Interviewer: What surface does this minibinder cover on its target, the flagellar protein FlgN from Chitinibacteraceae?

Target: MSEAGHAQLSALLIQLEATLAHFNELLAQEEEILVHSRIDLLPPLTADKLATSNQLDQQFQAFRAFAQFSGMPLSPAHVLDEALMRFDAGLGEQWHRIRDLSLVAKARNTSNGQLIDSRKHLNDRLFNELSQLRETPQLYGEDGRVRSTIGGQPFDKA

Starting binder: MKKVKKKRKKFKKKAKKFLDKLKKFIKKDDDDDDDDDDDDFFFELFQHRKKGDGDDDDDDSDDSGDDIFSTLRELNELLVELIFSFFDVLDLEE

This is the structural model for those sequences.
């Protein structure tokens, strides 16, 4: 591998590690939001997550193209690890960190999915229980909002 | 390799659709205006939709997105398919 190839590989791994670390930060923020029920913050955070994941996808494509152009083995993973460690121990250690970060991200995303499921389940149960506790007499508030669901007579003007 | 690229494009399309749904949930606030180009990568994802098809579904009658938790769960699963399958595929690039 040429000296320019070595520098390109190093830059790719630096970008990949930084973006993956940022993705993990977003997943940790998502967990905090879910735990504290700040659901209003989830959609913008989700947009950031998708943007960062798109960056990761592009960086992995660049890494894969570089490896194929350079004749680096991409699979199985232990072969790539060993090749990187033998070529440059610093890059091998960096690759280990990248793999660890991806495992952490996968675990966080899975846990956040479970948190989302739990919130949905609790919400559904509360809604069902409240619906059954309503005996009936609360069918109409005086604000007569029966606006036209039935006869189309808005009573607000009284 | 081509098939992997095709799958990624399909998943990115789904992500864009779900993100548009999520923006509807928060539009009561100004989330930066619709026109921000959050840019660069993000923008390419949205720009590439090329619509012309008028694929904007029926309308904004969001009876389909009435549960934000279900929407977020779908996006959570989409991330697994887009990102973490990609990490797993580093070992097996079929």
């Amino acid at each position: 591998m040429s000296e320019a190839g070595h520098a390109q590989l190093s830059a790719l791994l630096i970008q990949l590690e930084a973006t993956l670390a940022h993705f993990n930060e977003l997943l940790a923020q998502e967990e905090e939001i879910l735990v504290h029920s700040r659901i209003d913050l989830l959609p913008p955070l989700t947009a950031d997550k998708l943007a960062t994941s798109n960056q990761l996808d592009q960086q992995f494509q660049a890494f894969r193209a570089f490896a194929q152009f350079s004749g680096m083995p991409l699979s199985p993973a232990h072969v790539l690890d060993e090749a990187l460690m033998r070529f440059d121990a610093g890059l091998g250690e960096q690759w280990h960190r990248i793999r660890d970060l991806s495992l952490v991200a996968k675990a966080r995303n899975t846990s956040n999915g479970q948190l989302i499921d739990s919130r949905k389940h609790l919400n559904d149960r509360l809604f069902n229980e409240l619906s059954q506790l309503r005996e009936t007499p609360q069918l109409y508030g005086e604000d007569g909002r029966v606006r036209s669901t039935i006869g189309g007579q808005p009573f607000d003007k009284a | 390799m081509k098939k992997v690229k095709k799958k990624r494009k399909k998943f990115k399309k789904k992500a864009k659709k779900f993100l548009d749904k999520l923006k509807k949930f928060i539009k009561k606030d100004d989330d930066d205006d619709d026109d921000d180009d959050d840019d660069d990568f993000f923008f390419e994802l949205f720009q590439h939709r090329k619509k012309g098809d008028g694929d904007d579904d029926d309308d904004d009658s969001d009876d389909s997105g009435d549960d934000i938790f279900s929407t977020l769960r779908e996006l959570n699963e989409l991330l697994v398919e887009l990102i973490f399958s990609f990490f797993d595929v580093l070992d097996l690039e079929e």

Designer: A long helical face mixing nonpolar and charged side chains, met mainly by the binder's first and third helices. Every structure and every gain, loss or tie here is computed, not measured. Each mutant is compared with the reference, the best design so far.

Interviewer: With M1N and D59E, does the binder hold on any differently?

Designer: Not really; the prediction is about the same, so neither is kept. N1 gains a hydrogen bond to target R64, to no evident benefit. Loop position 59 has no steady contact either way.

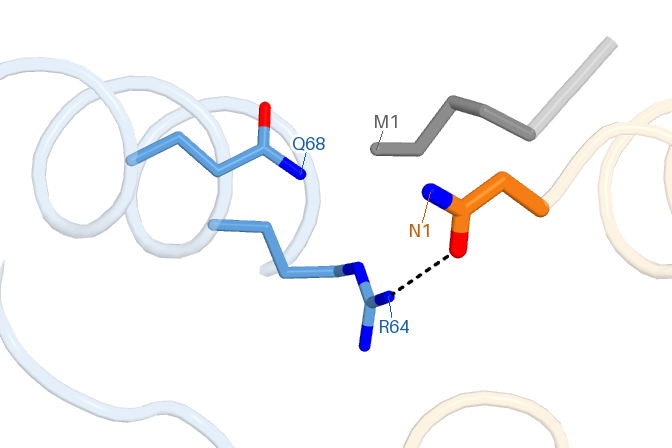
M1N beside target R64 and Q68, with the old side chain gray, the new one orange and target residues blue. In every panel, a dashed line is a polar contact in that particular model; the text counts only contacts that most of the models share.

Interviewer: How would you classify V80S, L82W and F87L together?

Designer: Affinity-enhancing, as predicted, and this becomes the reference. In the third helix, L82 only grazes target S53, whereas the larger W82 lies against S53 and D57. S80 still brushes target N109, and L87 keeps target S102. The tryptophan's broad ring plausibly helps, though its effect isn't isolated.

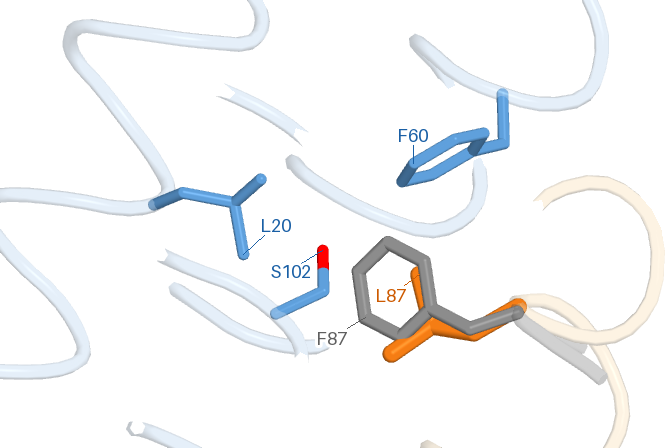
F87L with target L20, F60 and S102.

Interviewer: Is the R8N, L92M mutant worth synthesizing for tighter binding?

Designer: No, it is predicted to bind worse. R8, in the first helix, forms a salt bridge with target D57 and rests against Q61; the short, uncharged asparagine hardly reaches either. M92 adds target S102 to its L103 contact, apparently too little compensation.

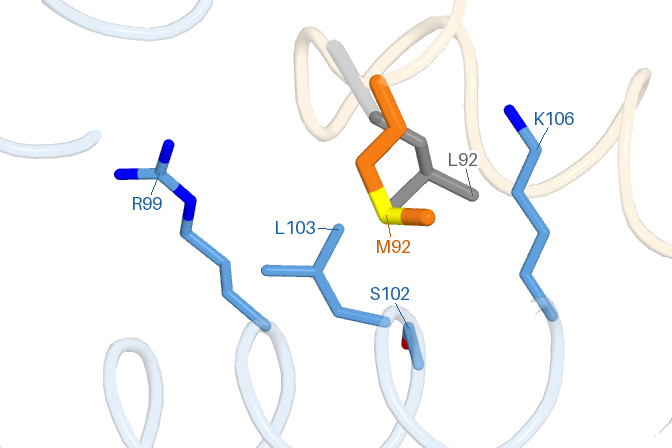
L92M with target R99, S102, L103 and K106.

Interviewer: Are D55E and L79F likely to reinforce the interaction?

Designer: Yes, the prediction improves, and both carry forward. F79 keeps the leucine's contacts with target F23 and K49 and adds L50, which binder L19 gives up. Loop position 55 stays off the target, so I suspect the aromatic ring fills this largely nonpolar patch better.

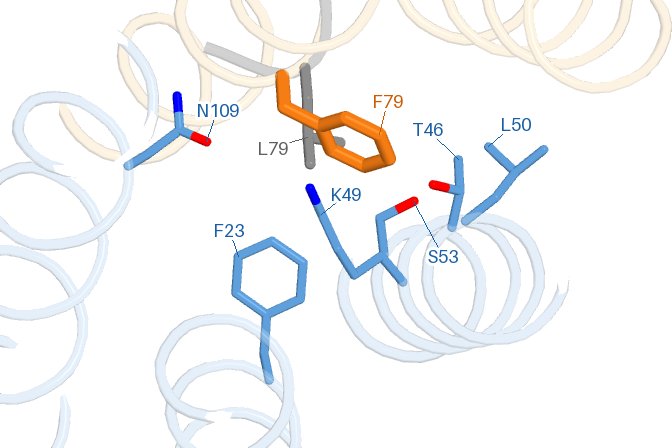
L79F with target F23, T46, K49, L50, S53 and N109.

Interviewer: Should D59K with D62L bind worse than the reference?

Designer: No, it is expected to bind about the same. Neither loop position engages the target before or after. A few contacts disappear elsewhere, including binder E93's salt bridge to target K106, without evident cost.

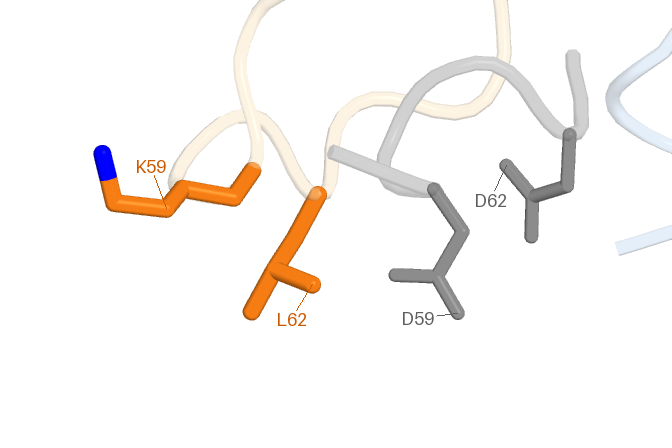
D59K and D62L, with the old binder laid onto the new pose and no target residue close enough to draw.

Interviewer: How would you describe the impact of L19K, Q47M and E93L?

Designer: Strongly negative in the prediction, and the pose shifts. L19 nestles against target P43, T46 and A47, while lysine merely skims L50. Charge probably suits that patch poorly. However, L93 also forfeits the bridge to target K106, and position 47 trades a glancing contact with target F127 for one with L130.

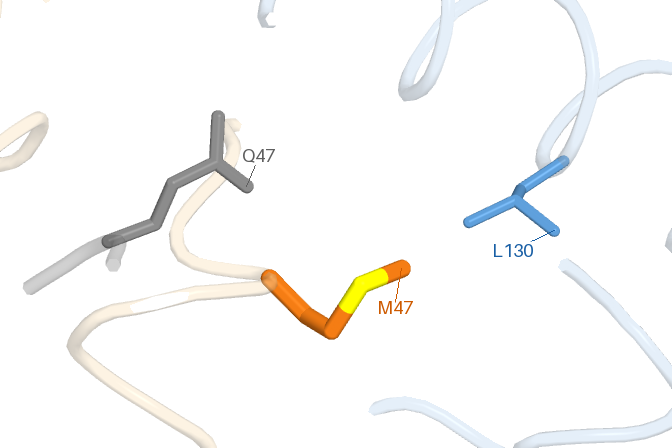
Q47M near target L130, with the old binder laid onto the new pose.

Interviewer: Does swapping in F11K, F46L, F69E and D91S change the binder's hold?

Designer: Yes, it is predicted to lose hold. K11 abandons target L50, and S91 loses a hydrogen bond to target A77's backbone. L46 covers target F127 and L130 instead of N123, L126 and F127. E69 stays against target R119 and K120 and hydrogen-bonds to N123. Removing three aromatic rings may cost too much packing, but no single mutation can be blamed.

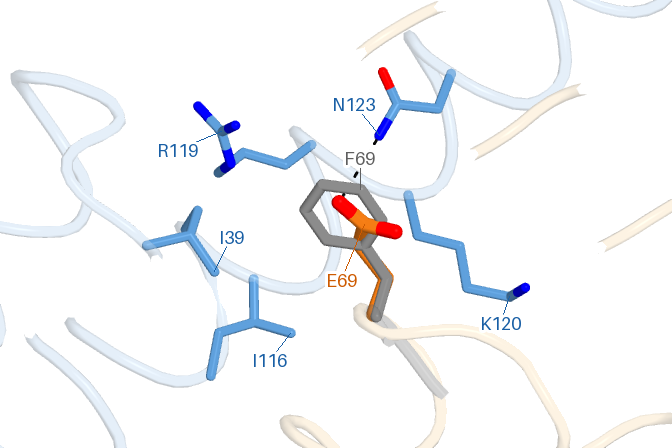
F69E with target I39, I116, R119, K120 and N123.

Interviewer: How do you classify L22F, K23I, L72R and F86L?

Designer: Sharply affinity-reducing, by prediction, with no reliable pose from which to read new contacts. In the reference, L22 touches target L42 and P43, K23 touches P43, L72 sits on L42 and I116, and F86 spans L20, L56, F60 and S102. Charge at 72 or extra bulk at 22 could disrupt the nonpolar packing around target L42.

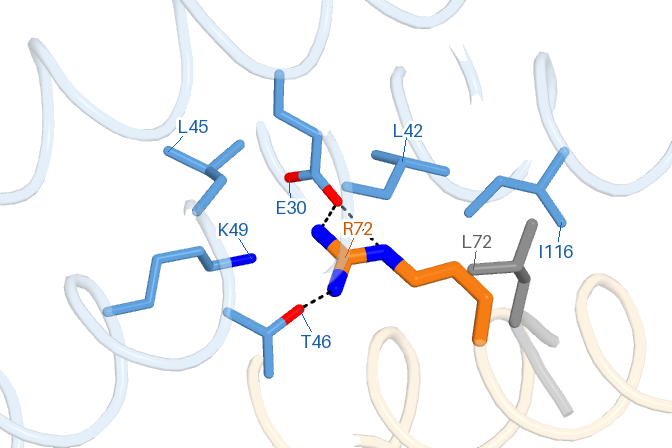
L72R with target E30, L42, L45, T46, K49 and I116.

Interviewer: Is a mutant with F11Y, L19E, D38E and D39L worth making?

Designer: No, it is predicted to bind far worse, in a shifted pose. Y11 leaves target L50 and hydrogen-bonds to S53 and N54. In the loop, E38 stays free and L39 reaches target L130. E19 loses target P43, T46 and A47, just as lysine did, suggesting that position 19 dislikes either charge, although neither is tested alone.

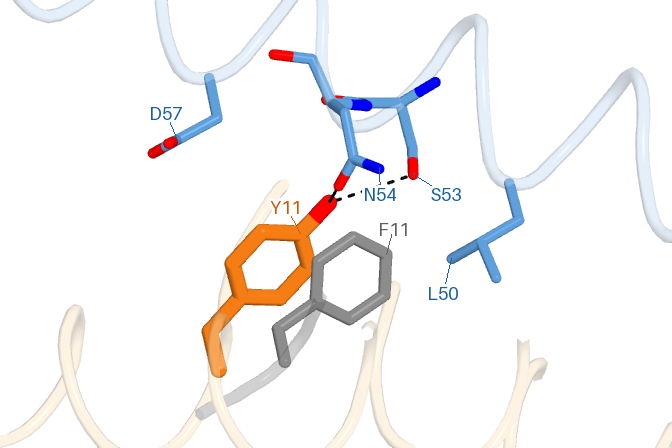
F11Y with target L50, S53, N54 and D57.

Interviewer: Would K12R, I26V, D40N and F86L reinforce the interaction?

Designer: Yes, the prediction is stronger, making this the reference. R12 adds a hydrogen bond where lysine only leans on target N54. V26 retains target I39, D40 and P43, binder position 40 stays free, and L86 keeps only target F60. The new bond may contribute, but the credit is shared. F86L alone evidently doesn't account for the earlier loss of the pose.

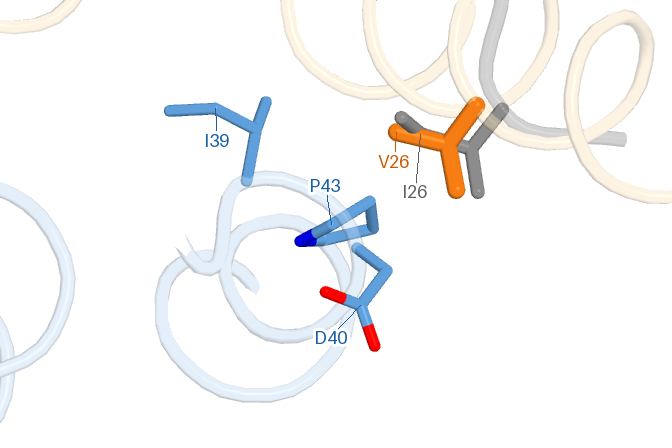
I26V with target I39, D40 and P43.

Interviewer: Should D39Y, F41Y and S70D bind worse than the reference?

Designer: No, predicted binding is similar. D70 forms a salt bridge with target K120, which serine scarcely reaches, while Y41 in the second helix loses target I39. Binder position 39 stays free. These changes may cancel or simply matter little.

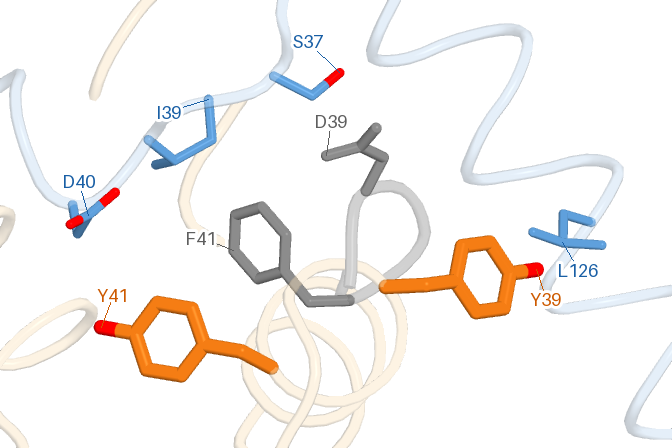
F41Y and D39Y with target S37, I39, D40 and L126.

Interviewer: What impact do K23E, D39Y and D59K have?

Designer: Negligible, the prediction says. Binder position 23 rests on target P43 with either charge, probably through the side chain's hydrocarbon portion. The two loop positions remain off the target.

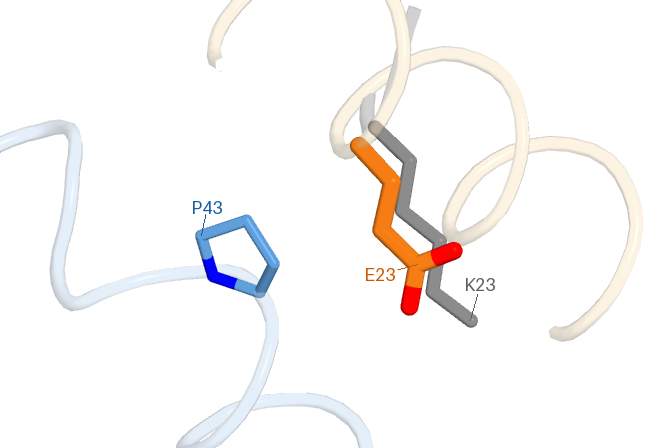
K23E with target P43.

Interviewer: With F41Y, W82P and L90P, does the binder hold on differently?

Designer: Yes, its modelled hold is far weaker, and the pose moves. P82 loses the tryptophan's packing against target F23, S53, L56 and D57, and its hydrogen bond to D57. P90 gives up target F60 and W95 and only grazes R99. Y41 keeps target I39. Proline lacks a backbone NH, so it may also distort the third helix.

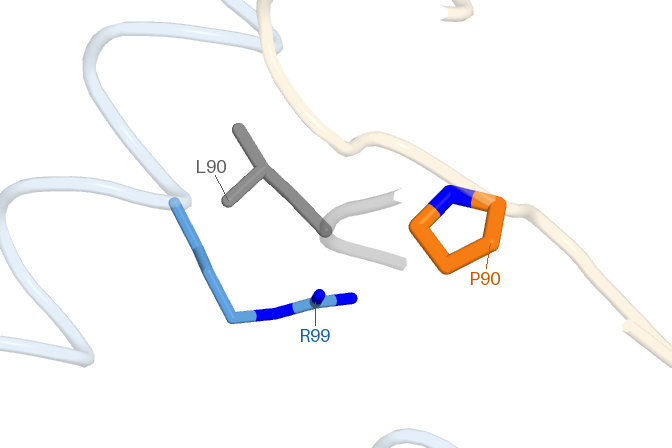
L90P near target R99, with the old binder laid onto the new pose.

Interviewer: How would you classify D59K with S70D?

Designer: Neutral in the prediction. D70 again pairs with target K120, and K59 finds no partner. A salt bridge here seems to add little, perhaps because water competes for both charges.

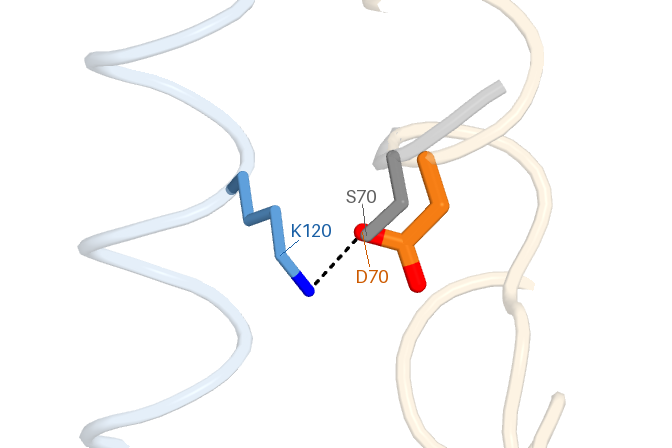
S70D with target K120.

Interviewer: Is D59K, D63E and L90P a combination worth synthesizing?

Designer: Probably not; predicted binding looks unchanged. The loop mutations make no steady contact, while P90 loses target F60, W95 and R99 and the pose shifts. The contacts don't explain that tolerance. With L90P and F41Y each appearing in a neutral mutant, W82P is the likeliest cause of the earlier large drop.

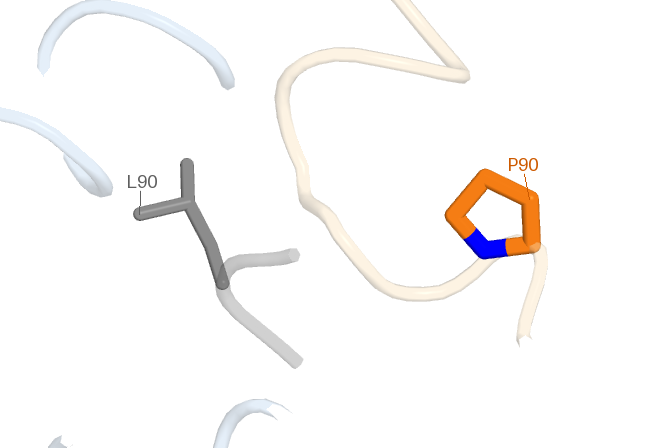
L90P, with the old binder laid onto the new pose and no target residue close enough to draw.

Interviewer: Are D37E and D63E likely to reinforce the interaction?

Designer: No, the prediction leaves it as is. Both lengthen an acidic loop side chain by one carbon, and neither position engages the target before or after.

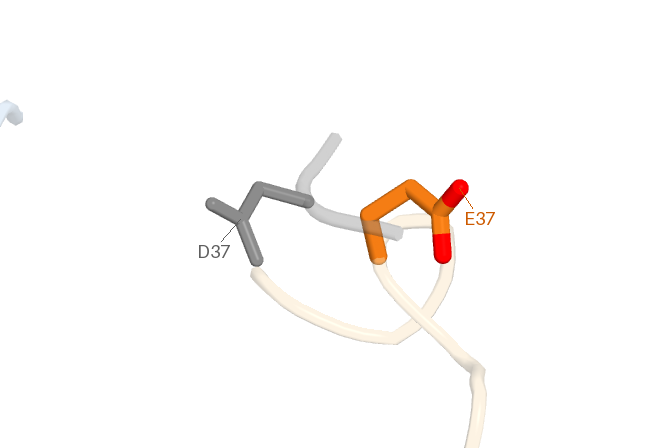
D37E, with no target residue close enough to draw.

Interviewer: Should F42Y, F46W and N76L bind worse than the reference?

Designer: No, they are predicted to be about level. Y42 newly reaches target L122, and W46 goes from brushing target F127 to covering F127, L130 and R134. L76 keeps a backbone hydrogen bond to target N109 but trades the asparagine's other bonds there, and its I116 contact, for packing against N109, N112 and G113. Added packing may offset the lost bonds.

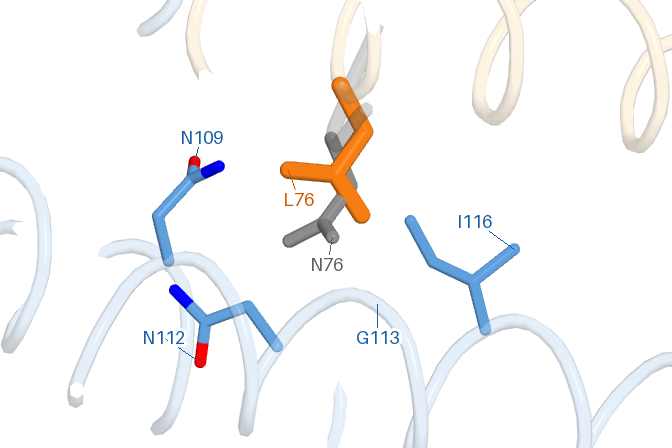
N76L with target N109, N112, G113 and I116.

Interviewer: Which design is best overall?

Designer: The one carrying K12R, I26V, D40N, D55E, L79F, V80S, L82W, F86L and F87L. It is predicted to bind far better than the start, with a confidently modelled interface.

Final binder: MKKVKKKRKKFRKKAKKFLDKLKKFVKKDDDDDDDDDDDNFFFELFQHRKKGDGEDDDDDSDDSGDDIFSTLRELNELFSEWIFSLLDVLDLEE

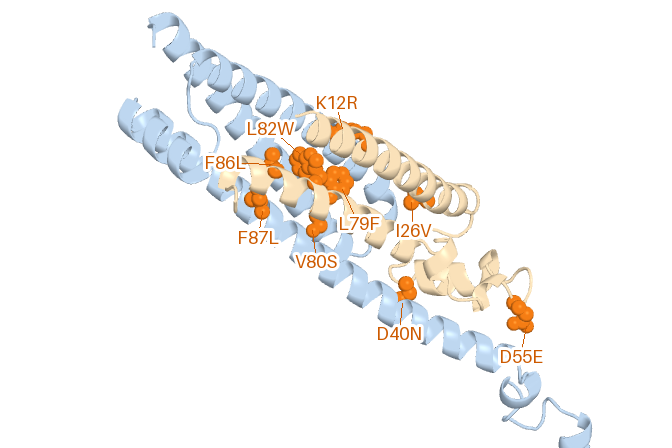
The whole final complex, with the target pale blue, the binder pale orange and side chains that differ from the start as orange spheres.

Interviewer: What does this target want from a binder?

Designer: The predictions favor a nonpolar strip with polar partners alongside. In the first helix, that means F11 on target L50, leucines at 19 and 22 around target P43, and arginines at 8 and 12 facing target D57, Q61 and N54. In the third, they favor L72 on target L42 and I116, and large aromatics at 79 and 82 around target F23, with leucine sufficient at 86 and 87.

Since the mutations come in groups, individual preferences remain inferences. The predictions argue against charge at binder positions 11, 19 and 72, a short neutral side chain at 8, and proline at 82. They offer little reward for altering only the free acidic loops or adding a salt bridge to target K120.